The target is a Tat pathway signal sequence domain protein from Streptomyces, possibly a single domain of it: MSGVGPLEPGEGTRAWGTPDPDDPPRTGGLAHTPLARLYWRHRRAALTALTFALLLAGGGYLFATRQDAPQPRPQPPAPPYPSLVTDVSYLDAVAAPGDAGTRTFSFAVLVSVQSGPPVTVTGITQPYAGLSLTSEPRTPFRTRAGSAHKVVITMHVKECGKVPGNAGLPFLDVTLRNKRAIQVHSFILGPRYAQSLSQALQVACGNGSL

The starting design is a 68-residue minibinder: DLKFEFEFTPFKEIFEKTMKQFEEQYKDDPELFAKYFKAYVERQAKLNNLKYRIRKEGGKFIVEIKPA

Predicted starting complex, target first:
Amino acid sequence: MSGVGPLEPGEGTRAWGTPDPDDPPRTGGLAHTPLARLYWRHRRAALTALTFALLLAGGGYLFATRQDAPQPRPQPPAPPYPSLVTDVSYLDAVAAPGDAGTRTFSFAVLVSVQSGPPVTVTGITQPYAGLSLTSEPRTPFRTRAGSAHKVVITMHVKECGKVPGNAGLPFLDVTLRNKRAIQVHSFILGPRYAQSLSQALQVACGNGSL
Amino acid sequence: DLKFEFEFTPFKEIFEKTMKQFEEQYKDDPELFAKYFKAYVERQAKLNNLKYRIRKEGGKFIVEIKPA
């Protein structure tokens, strides 16, 4: 049950017994309720914790100030989520490898990581069952912060009836992993990609509409 | 005018980044923007096992996303 309830009632500080307005006191009915909603869902735990906190307040306060307070080390900031720092952008169509025939088309994307730990691309997929996809380099591959990889993606049309004839969704699903998380993110490759995909489908699936 | 609000979620920053890219690419076609945004939210929720709800209030879209 990680979907906690609504965050209200205008409480960021009610649990601390300080109801006075803080530095931005100009908020009329626009209080930031998200914290209050979370607090409501855990009300029982909050009441129990308050009771327990009374027992610890004297001891815990003295313990914290006496023991390791002289040398608090800053915690390193958590690494960024990989999809926040990774970009995948469309470059251009390219020649398919070898003699791939009319049911394939290839294009290049640039996978770049702006900051944080290295990001491993563990998978590249797309939403249509009638297409299959390979990449060069093959997944998995790793990209360091400040670096980029040109990735050539080759799509093969397996079943023309299972690919939308035009105006398919213009995104590519990429699975990203770093030290913090594994995420699947749909990157929007834009109108040039959508046009190239549509043209390739017309070639692969005949001279009519798809 | 299409404005999007997210409730607090671990994906808020990711969705906000993506929304700026959507607006830049599709600002001149609001119907296509709305179609692709809806498809994006649905796809992201499916891929990440999330529940989502989209509602329209006063010309804004409100998107709520939480773990399934």
């Amino acid at each position: 049950m990680s979907g906690v309830g609504p965050l209200e009632p205008g409480e960021g500080t009610r649990a601390w017994g300080t109801p006075d307005p803080d530095d931005p006191p100009r908020t009329g009915g626009l209080a930031h309720t998200p914290l209050a909603r979370l607090y409501w869902r855990h009300r029982r735990a909050a009441l129990t914790a308050l009771t327990f906190a009374l027992l610890l307040a004297g001891g815990g306060y003295l313990f914290a100030t006496r023991q390791d307070a002289p040398q608090p080390r800053p915690q390193p900031p958590a690494p960024p989520y990989p999809s926040l720092v990774t970009d995948v952008s469309y470059l251009d169509a390219v020649a398919a490898p070898g003699d791939a025939g009319t049911r394939t088309f290839s294009f290049a994307v640039l996978v770049s990581v702006q900051s944080g730990p290295p990001v491993t691309v563990t998978g590249i997929t797309q939403p249509y069952a009638g297409l299959s996809l390979t990449s060069e380099p093959r997944t998995p591959f790793r990209t360091r912060a400040g670096s980029a990889h040109k990735v050539v993606i080759t799509m093969h049309v397996k079943e023309c009836g299972k690919v939308p004839g035009n105006a398919g969704l213009p995104f590519l699903d990429v699975t990203l992993r770093n030290k913090r998380a594994i995420q699947v993110h749909s990157f929007i490759l834009g109108p040039r990609y959508a046009q190239s995909l549509s043209q390739a489908l017309q070639v692969a699936c005949g001279n009519g509409s798809l | 005018d299409l404005k999007f609000e997210f409730e607090f979620t671990p994906f808020k920053e990711i969705f906000e980044k993506t929304m700026k890219q959507f607006e830049e690419q599709y600002k001149d076609d609001p119907e296509l923007f709305a179609k692709y945004f809806k498809a994006y939210v649905e796809r992201q929720a499916k891929l990440n096992n999330l529940k989502y709800r989209i509602r329209k209030e006063g010309g804004k879209f409100i998107v709520e996303i939480k773990p399934a």

The site centres on a target strand running from Gln183 to Ile188, flanked by the target's Ser83 to Asp87 stretch and its Leu169 to Asp173 stretch. The binder's first helix lies against target Ser83, Leu84 and Ile188, while its second helix covers target Leu169 to Phe171, forms a salt bridge with Asp173 and hydrogen bonds to the strand's backbone. All structures and effects on binding here are computed rather than measured, reflecting how a prediction model judges the interface.

Briefly, what does F11L/P67E do to predicted binding?

It has no clear effect. Binder Phe11 only grazes target Gln183, Leu11 holds no lasting contact, and loop position 67 holds none as proline or glutamate. The pose shifts, trading binder Tyr40's contact with target His185 for Ile188 and bringing the first helix against target Gly190. The starting design remains the running best.

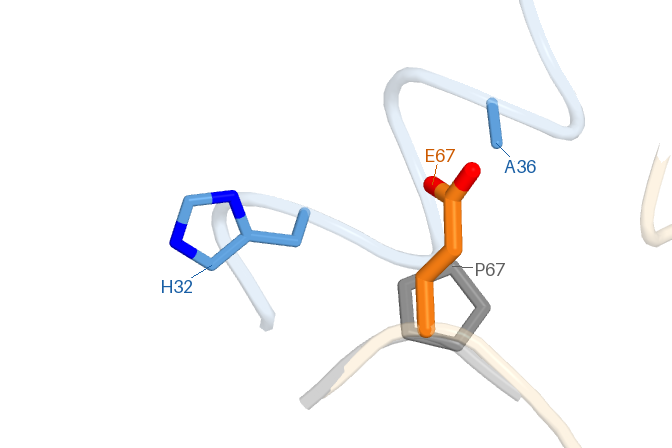
P67E is shown with target His32 and Ala36, with the old side chain in gray, the new one in orange and target residues in blue. Dashes in these pictures mark polar contacts in a single prediction; the text follows the consensus of the predictions, so the two can differ.

Does I14V/Q25D leave the binder's affinity intact?

Yes, predicted affinity is about the same, and the mutant is not kept. In the first helix, Val14 retains isoleucine's contacts with target Ser83 and Leu84 and adds His185. Binder Gln25 only skims target Ile188 to Pro191, and Asp25 rests against Pro191 with no evident benefit.

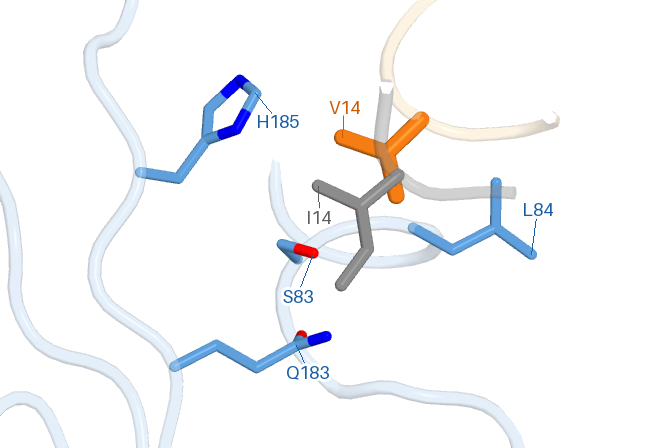
I14V is shown with target Ser83, Leu84, Gln183 and His185.

Should I14L/P67F be considered a gain-of-binding mutant?

No, it is predicted to be neutral, so the running best stands. Binder Leu14 keeps target Ser83 and Leu84 and adds His185, as valine does, suggesting that several aliphatic shapes fit here. Phe67 makes no steady contact, and in the shifted pose binder Asn48 loses its hydrogen bond to the backbone of target Val184.

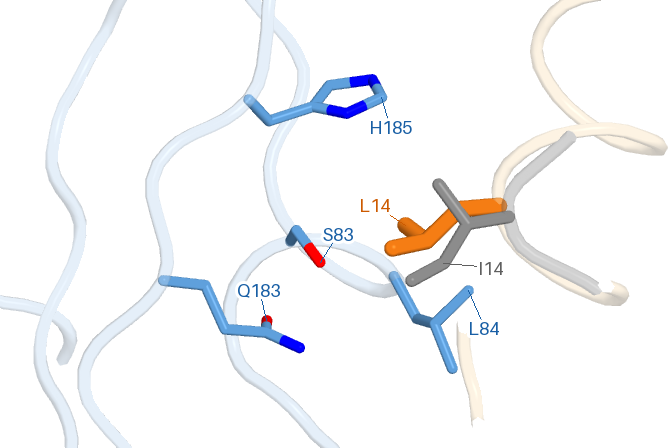
I14L is shown with target Ser83, Leu84, Gln183 and His185.

Is E13K/T18L/F22W worth synthesizing if the goal is tighter binding?

No, it is predicted to bind worse. In the running best, Glu13 leans on target Leu84, while Thr18 and Phe22 both meet target Ile188. Enlarging both of these first-helix neighbours of Ile188 may crowd it, but the mutant cannot be placed with confidence, so the cause is uncertain.

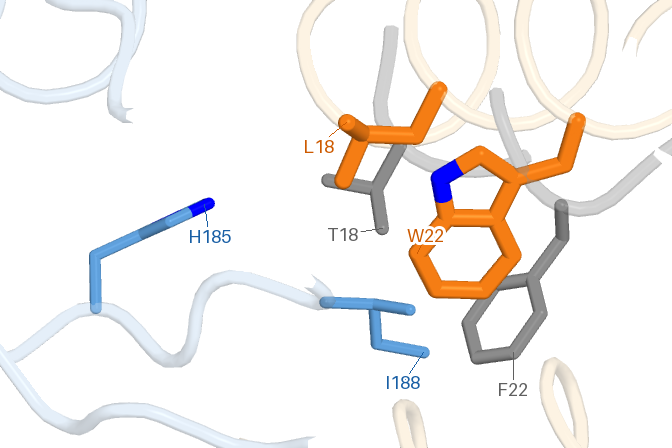
F22W and T18L are shown with target His185 and Ile188.

Is K17P/N48M/E64K expected to enhance or reduce affinity?

It is expected to reduce it, and no reliable pose emerges. Binder Lys17 originally hydrogen bonds to the backbone of target Ser83, Leu84 and Thr86, and Asn48 to that of target Val184, while strand residue Glu64 has no steady contact. Proline cannot donate lysine's bonds and tends to break helices, making it a plausible but unproven culprit.

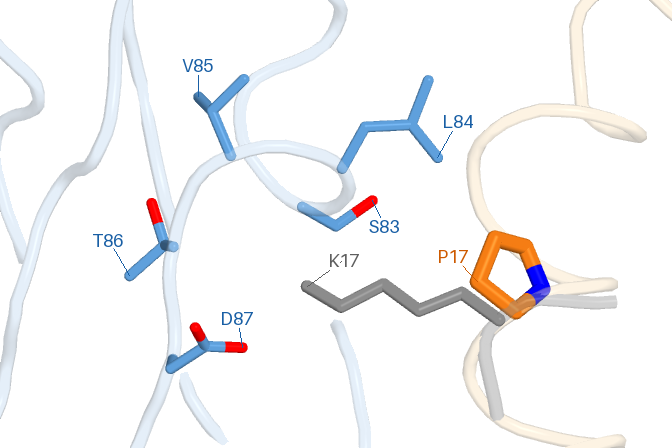
K17P is shown with target Ser83 through Asp87.

In short, how does E13I/Y40D/R43A affect binding?

It greatly impairs predicted binding, leaving no trustworthy pose. Besides replacing Glu13 beside target Leu84, it removes Tyr40, which lies on target His185 and Ser186, and Arg43, which touches target Pro127 and Phe171 and pairs with Asp173. Losing a positive charge and adding a negative one probably makes the second helix a poor partner for that aspartate.

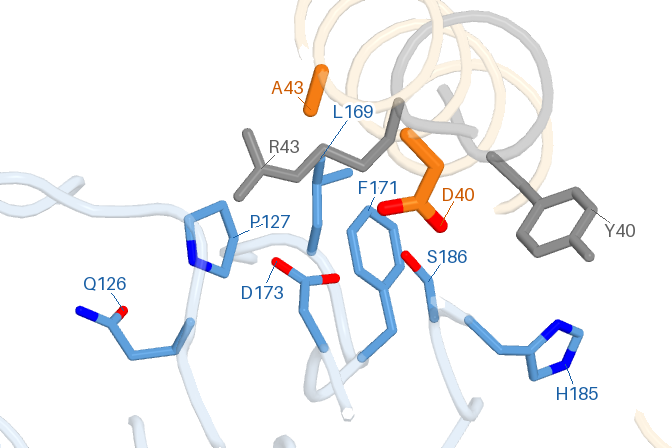
Y40D and R43A are shown with target Pro127, Phe171, Asp173, His185 and Ser186.

Does Y36F/A39S/Q44V leave affinity intact?

No, predicted affinity drops, and the pose shifts. In the second helix, Phe36 keeps tyrosine's packing against target Leu169 and Pro170, but Ser39 gives up alanine's contact with Leu169 and only brushes target Phe171. Val44 cannot reproduce glutamine's hydrogen bonds to target Val184 and Ser186. That lost hold on the strand is a likely cost, though it is not tested alone.

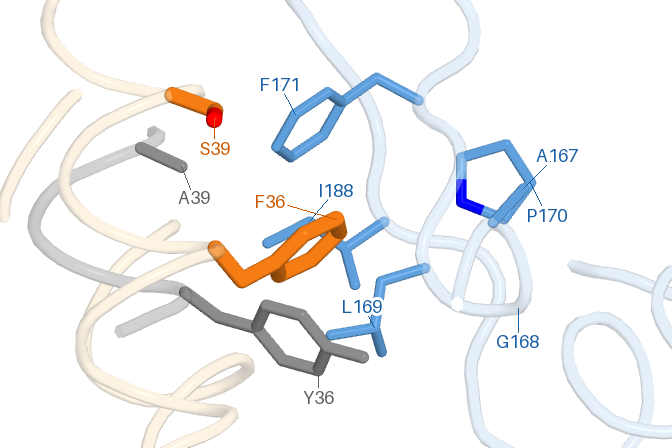
Y36F and A39S are shown with target Ala167 through Phe171 and Ile188.

Should Q25Y be considered a gain-of-binding mutant?

Yes, it is predicted to gain binding and becomes the running best. Where glutamine only skims the surface, Tyr25 in the first helix packs against target Ile188, Leu189, Gly190 and Pro191. A broad ring probably suits this nonpolar stretch, where glycine leaves the backbone accessible. The gain comes despite a shift that parts binder Ile14 from target Ser83.

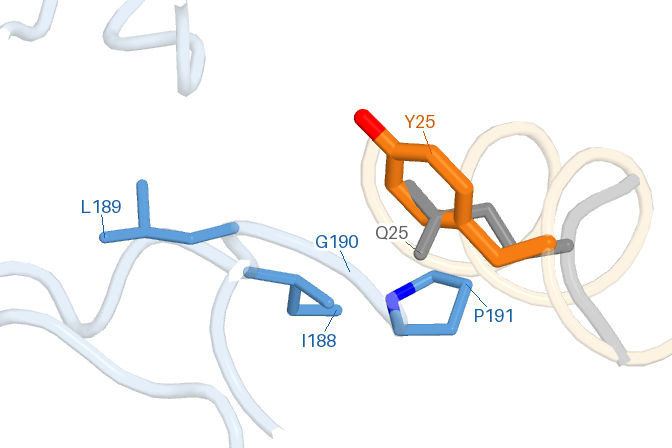
Q25Y is shown with target Ile188, Leu189, Gly190 and Pro191.

Is E7Q/K12E/Y26L worth making for tighter binding?

No, its modelled binding is worse than that of the Q25Y design. Binder positions 7 and 12 have no steady contact before or after. Tyr26 in the first helix lies on target Gly190 and Pro191, whereas Leu26 meets Leu169 instead. Contacts rearrange around it, and binder Tyr25 loses target Leu189, so the ring at 26 may help seat its neighbour.

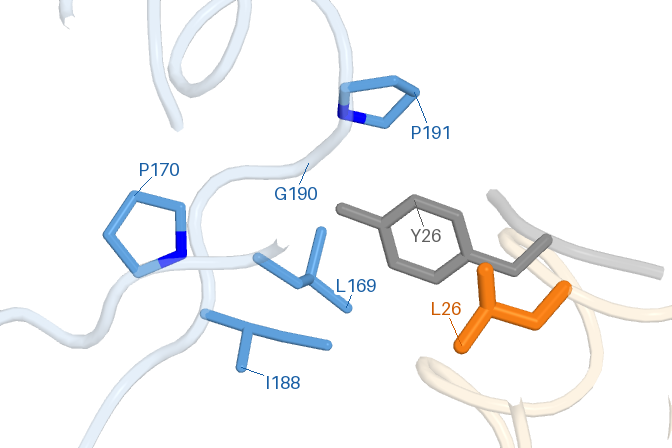
Y26L is shown with target Leu169, Pro170, Ile188, Gly190 and Pro191.

Is K3D/K17R/Y40L expected to raise or lower affinity?

It is expected to lower it. Binder position 3 makes no steady contact, and Arg17, like lysine, bonds to the target backbone and pairs with target Asp87. The clearer loss is at binder position 40, where tyrosine spans target Phe171, His185, Ser186 and Ile188 but leucine reaches only Phe171. Losing touch with the central strand plausibly explains the decline.

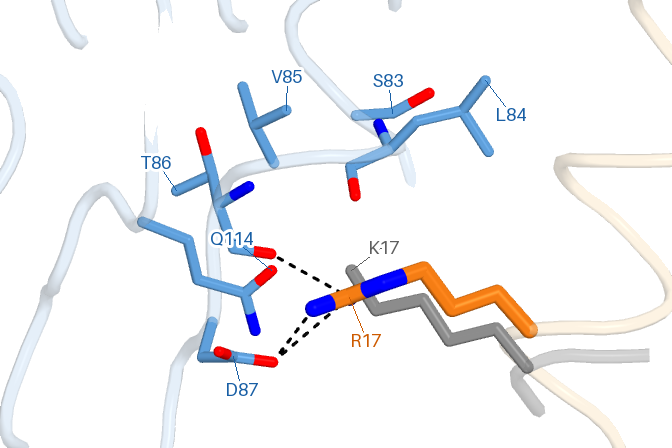
K17R is shown with target Ser83 through Asp87 and Gln114.

Briefly, what does F37M/R43Q/N48E do to binding?

It impairs predicted binding. Binder Arg43 touches target Pro127 and forms a salt bridge with Asp173, while Gln43 offers only a hydrogen bond to Asp173. Elsewhere in the second helix, position 37 has no steady contact, and Glu48 loses just a faint touch on target Val184. The missing charge pair seems the likeliest cause.

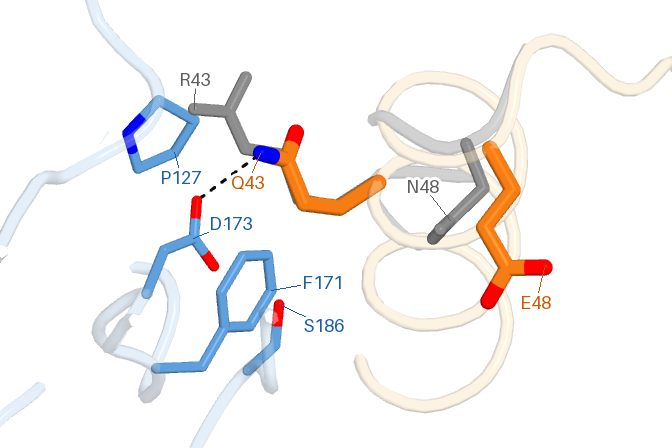
R43Q and N48E are shown with target Pro127, Phe171, Asp173 and Ser186.

Does Y25M preserve the binder's affinity?

Yes, computed affinity is about the same, and Tyr25 stays in the running best. Met25 still covers target Ile188, Gly190 and Pro191, though not Leu189, and the shifted pose lets binder Gln21 hydrogen bond to target Asp87. A sizeable nonpolar surface thus seems to matter more here than the ring itself.

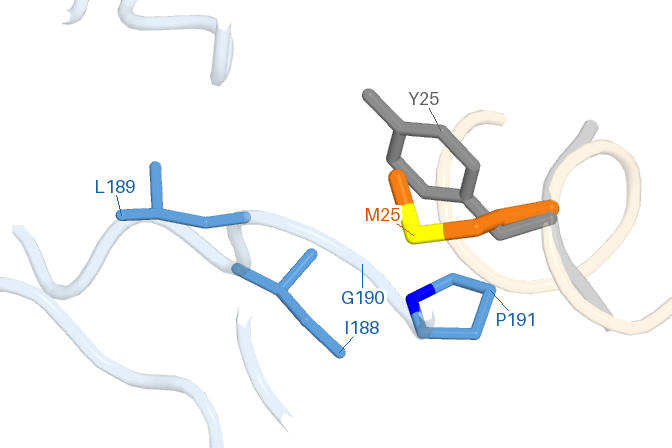
Y25M is shown with target Ile188, Leu189, Gly190 and Pro191.

Does E7I/F11Y count as a gain-of-binding mutant?

Yes, it gains predicted binding, and both substitutions are carried forward. Binder loop residue Phe11 has no steady partner, but Tyr11 packs against target Tyr81. As the pose shifts, binder Ile14 also meets target Tyr81 and Ser83, while binder Pro10 leaves Tyr81. Strand position 7 makes no lasting contact either way, so the pairing of tyrosines is the more visible explanation, although neither substitution is isolated.

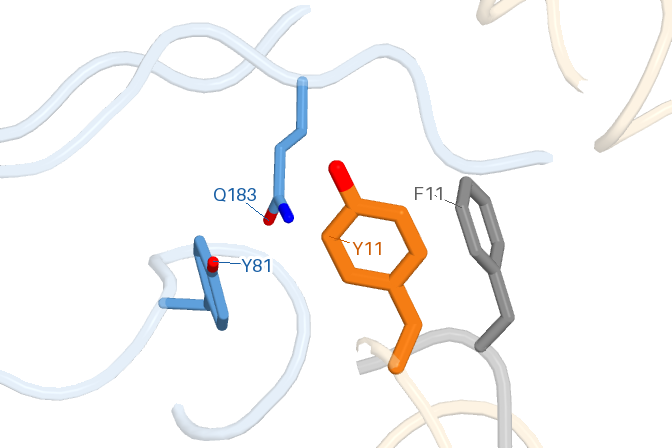
F11Y is shown with target Tyr81 and Gln183.

Is Y11K/L47F/N48E worth synthesizing for tighter binding?

Yes, it likely is, since predicted binding improves, and it becomes the running best. Lys11 keeps the contact with target Tyr81, so a ring is apparently not required there. Phe47 meets target Asp173 and Val184, as leucine does, perhaps covering them more fully. Glu48 gives up asparagine's hydrogen bond to the Val184 backbone and only grazes target Gln183, while binder Gln21 gains a bond to target Asp87. The contacts do not single out a cause.

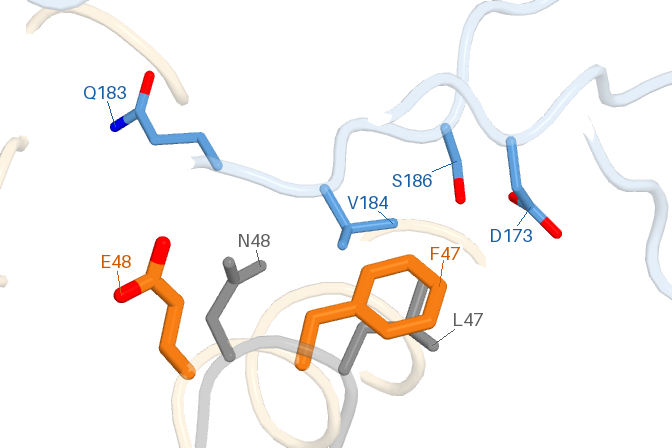
L47F and N48E are shown with target Asp173, Gln183, Val184 and Ser186.

Is F22L expected to be affinity-enhancing or affinity-reducing?

It is expected to be neither, so Phe22 stays. Phenylalanine touches target Phe171 and Ile188, and leucine keeps only Ile188. Around that target residue, binder Thr18 gains contact as Tyr26 and Tyr36 lose it. A smaller hydrophobic side chain appears sufficient at this first-helix position.

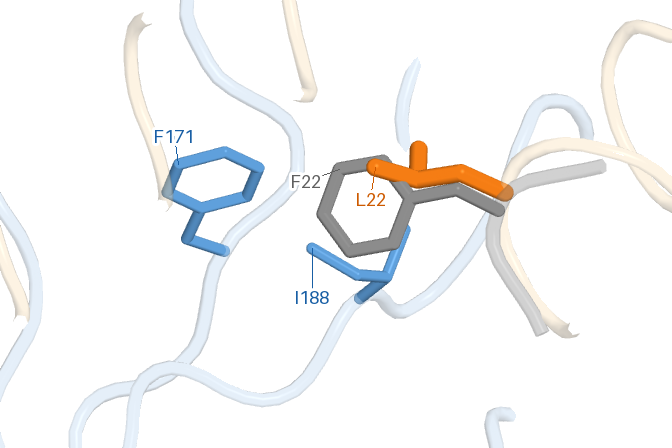
F22L is shown with target Phe171 and Ile188.

In short, how does K11E/Y25K/F47A affect binding?

It severely impairs predicted binding, and the binder adopts a different pose. Glu11 loses target Tyr81, Ala47 loses target Asp173 and Val184, and Lys25 keeps target Ile188 and Gly190 but not Leu189 or Pro191. Thinning the packing at separate points, while putting a charge on a nonpolar patch, probably unseats the binder, though the blame cannot be apportioned.

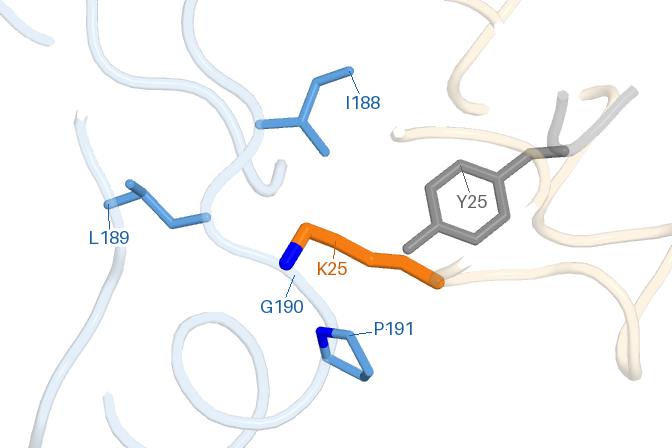
Y25K is shown with target Ile188, Leu189, Gly190 and Pro191.

Does F22L/Y40N/V41I leave affinity intact?

Yes, predicted affinity holds about level, and the running best is unchanged. Leu22 again keeps target Ile188, and binder position 41 has no steady contact. Asn40 retains target Phe171 and replaces tyrosine's packing on His185 and Ser186 with hydrogen bonds to Ser186, including its backbone. These may preserve a hold on the strand that leucine lacks, without the charge that aspartate brings.

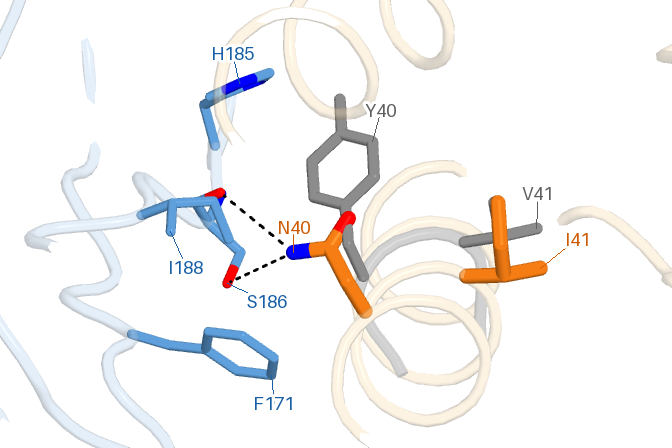
Y40N and V41I are shown with target Phe171, His185, Ser186 and Ile188.

The best design overall carries E7I/F11K/Q25Y/L47F/N48E, has a confidently modelled interface and is predicted to bind far better than the start: DLKFEFIFTPKKEIFEKTMKQFEEYYKDDPELFAKYFKAYVERQAKFENLKYRIRKEGGKFIVEIKPA

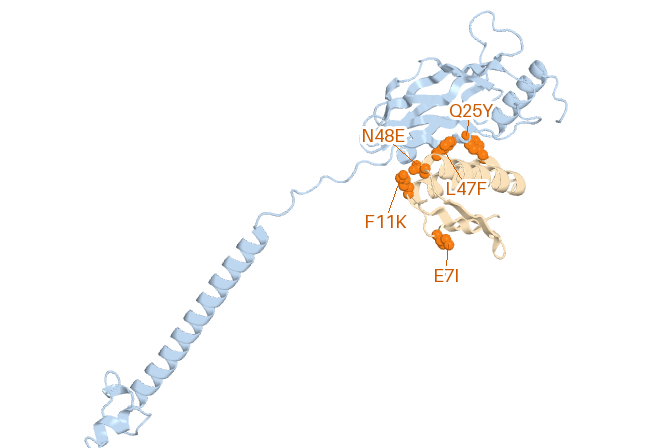
The final complex is shown with the target in pale blue, the binder in pale orange and the side chains that differ from the start as orange spheres.

What does this target want from a binder?

The predictions favor broad nonpolar coverage around a set of polar anchors. The clearest preference is for tyrosine or methionine at binder position 25, against target Ile188 to Pro191, with Tyr26 beside it. Position 22 accepts phenylalanine or leucine against target Ile188, and position 14 accepts isoleucine, valine or leucine against target Leu84. Combined substitutions also point to tyrosine or lysine at 11, against target Tyr81, and a large hydrophobic residue such as phenylalanine at 47, against target Val184.

The favored polar anchors, likewise inferred from combined substitutions, are Lys17 for the target backbone near Leu84 and for Asp87, Arg43 for target Asp173, and Gln44 for the backbone of target Val184 and Ser186. Binder position 40 seems to need a hold on that same strand, through tyrosine's packing or asparagine's hydrogen bonds, whereas the hydrogen bond from position 48 appears dispensable.

With the same caution, the predictions argue against proline at binder position 17, enlarging 18 and 22 together, lysine at 25, leucine at 26, aspartate or leucine at 40, removing the charge at 43, valine at 44, and stripping the packing from 11 and 47.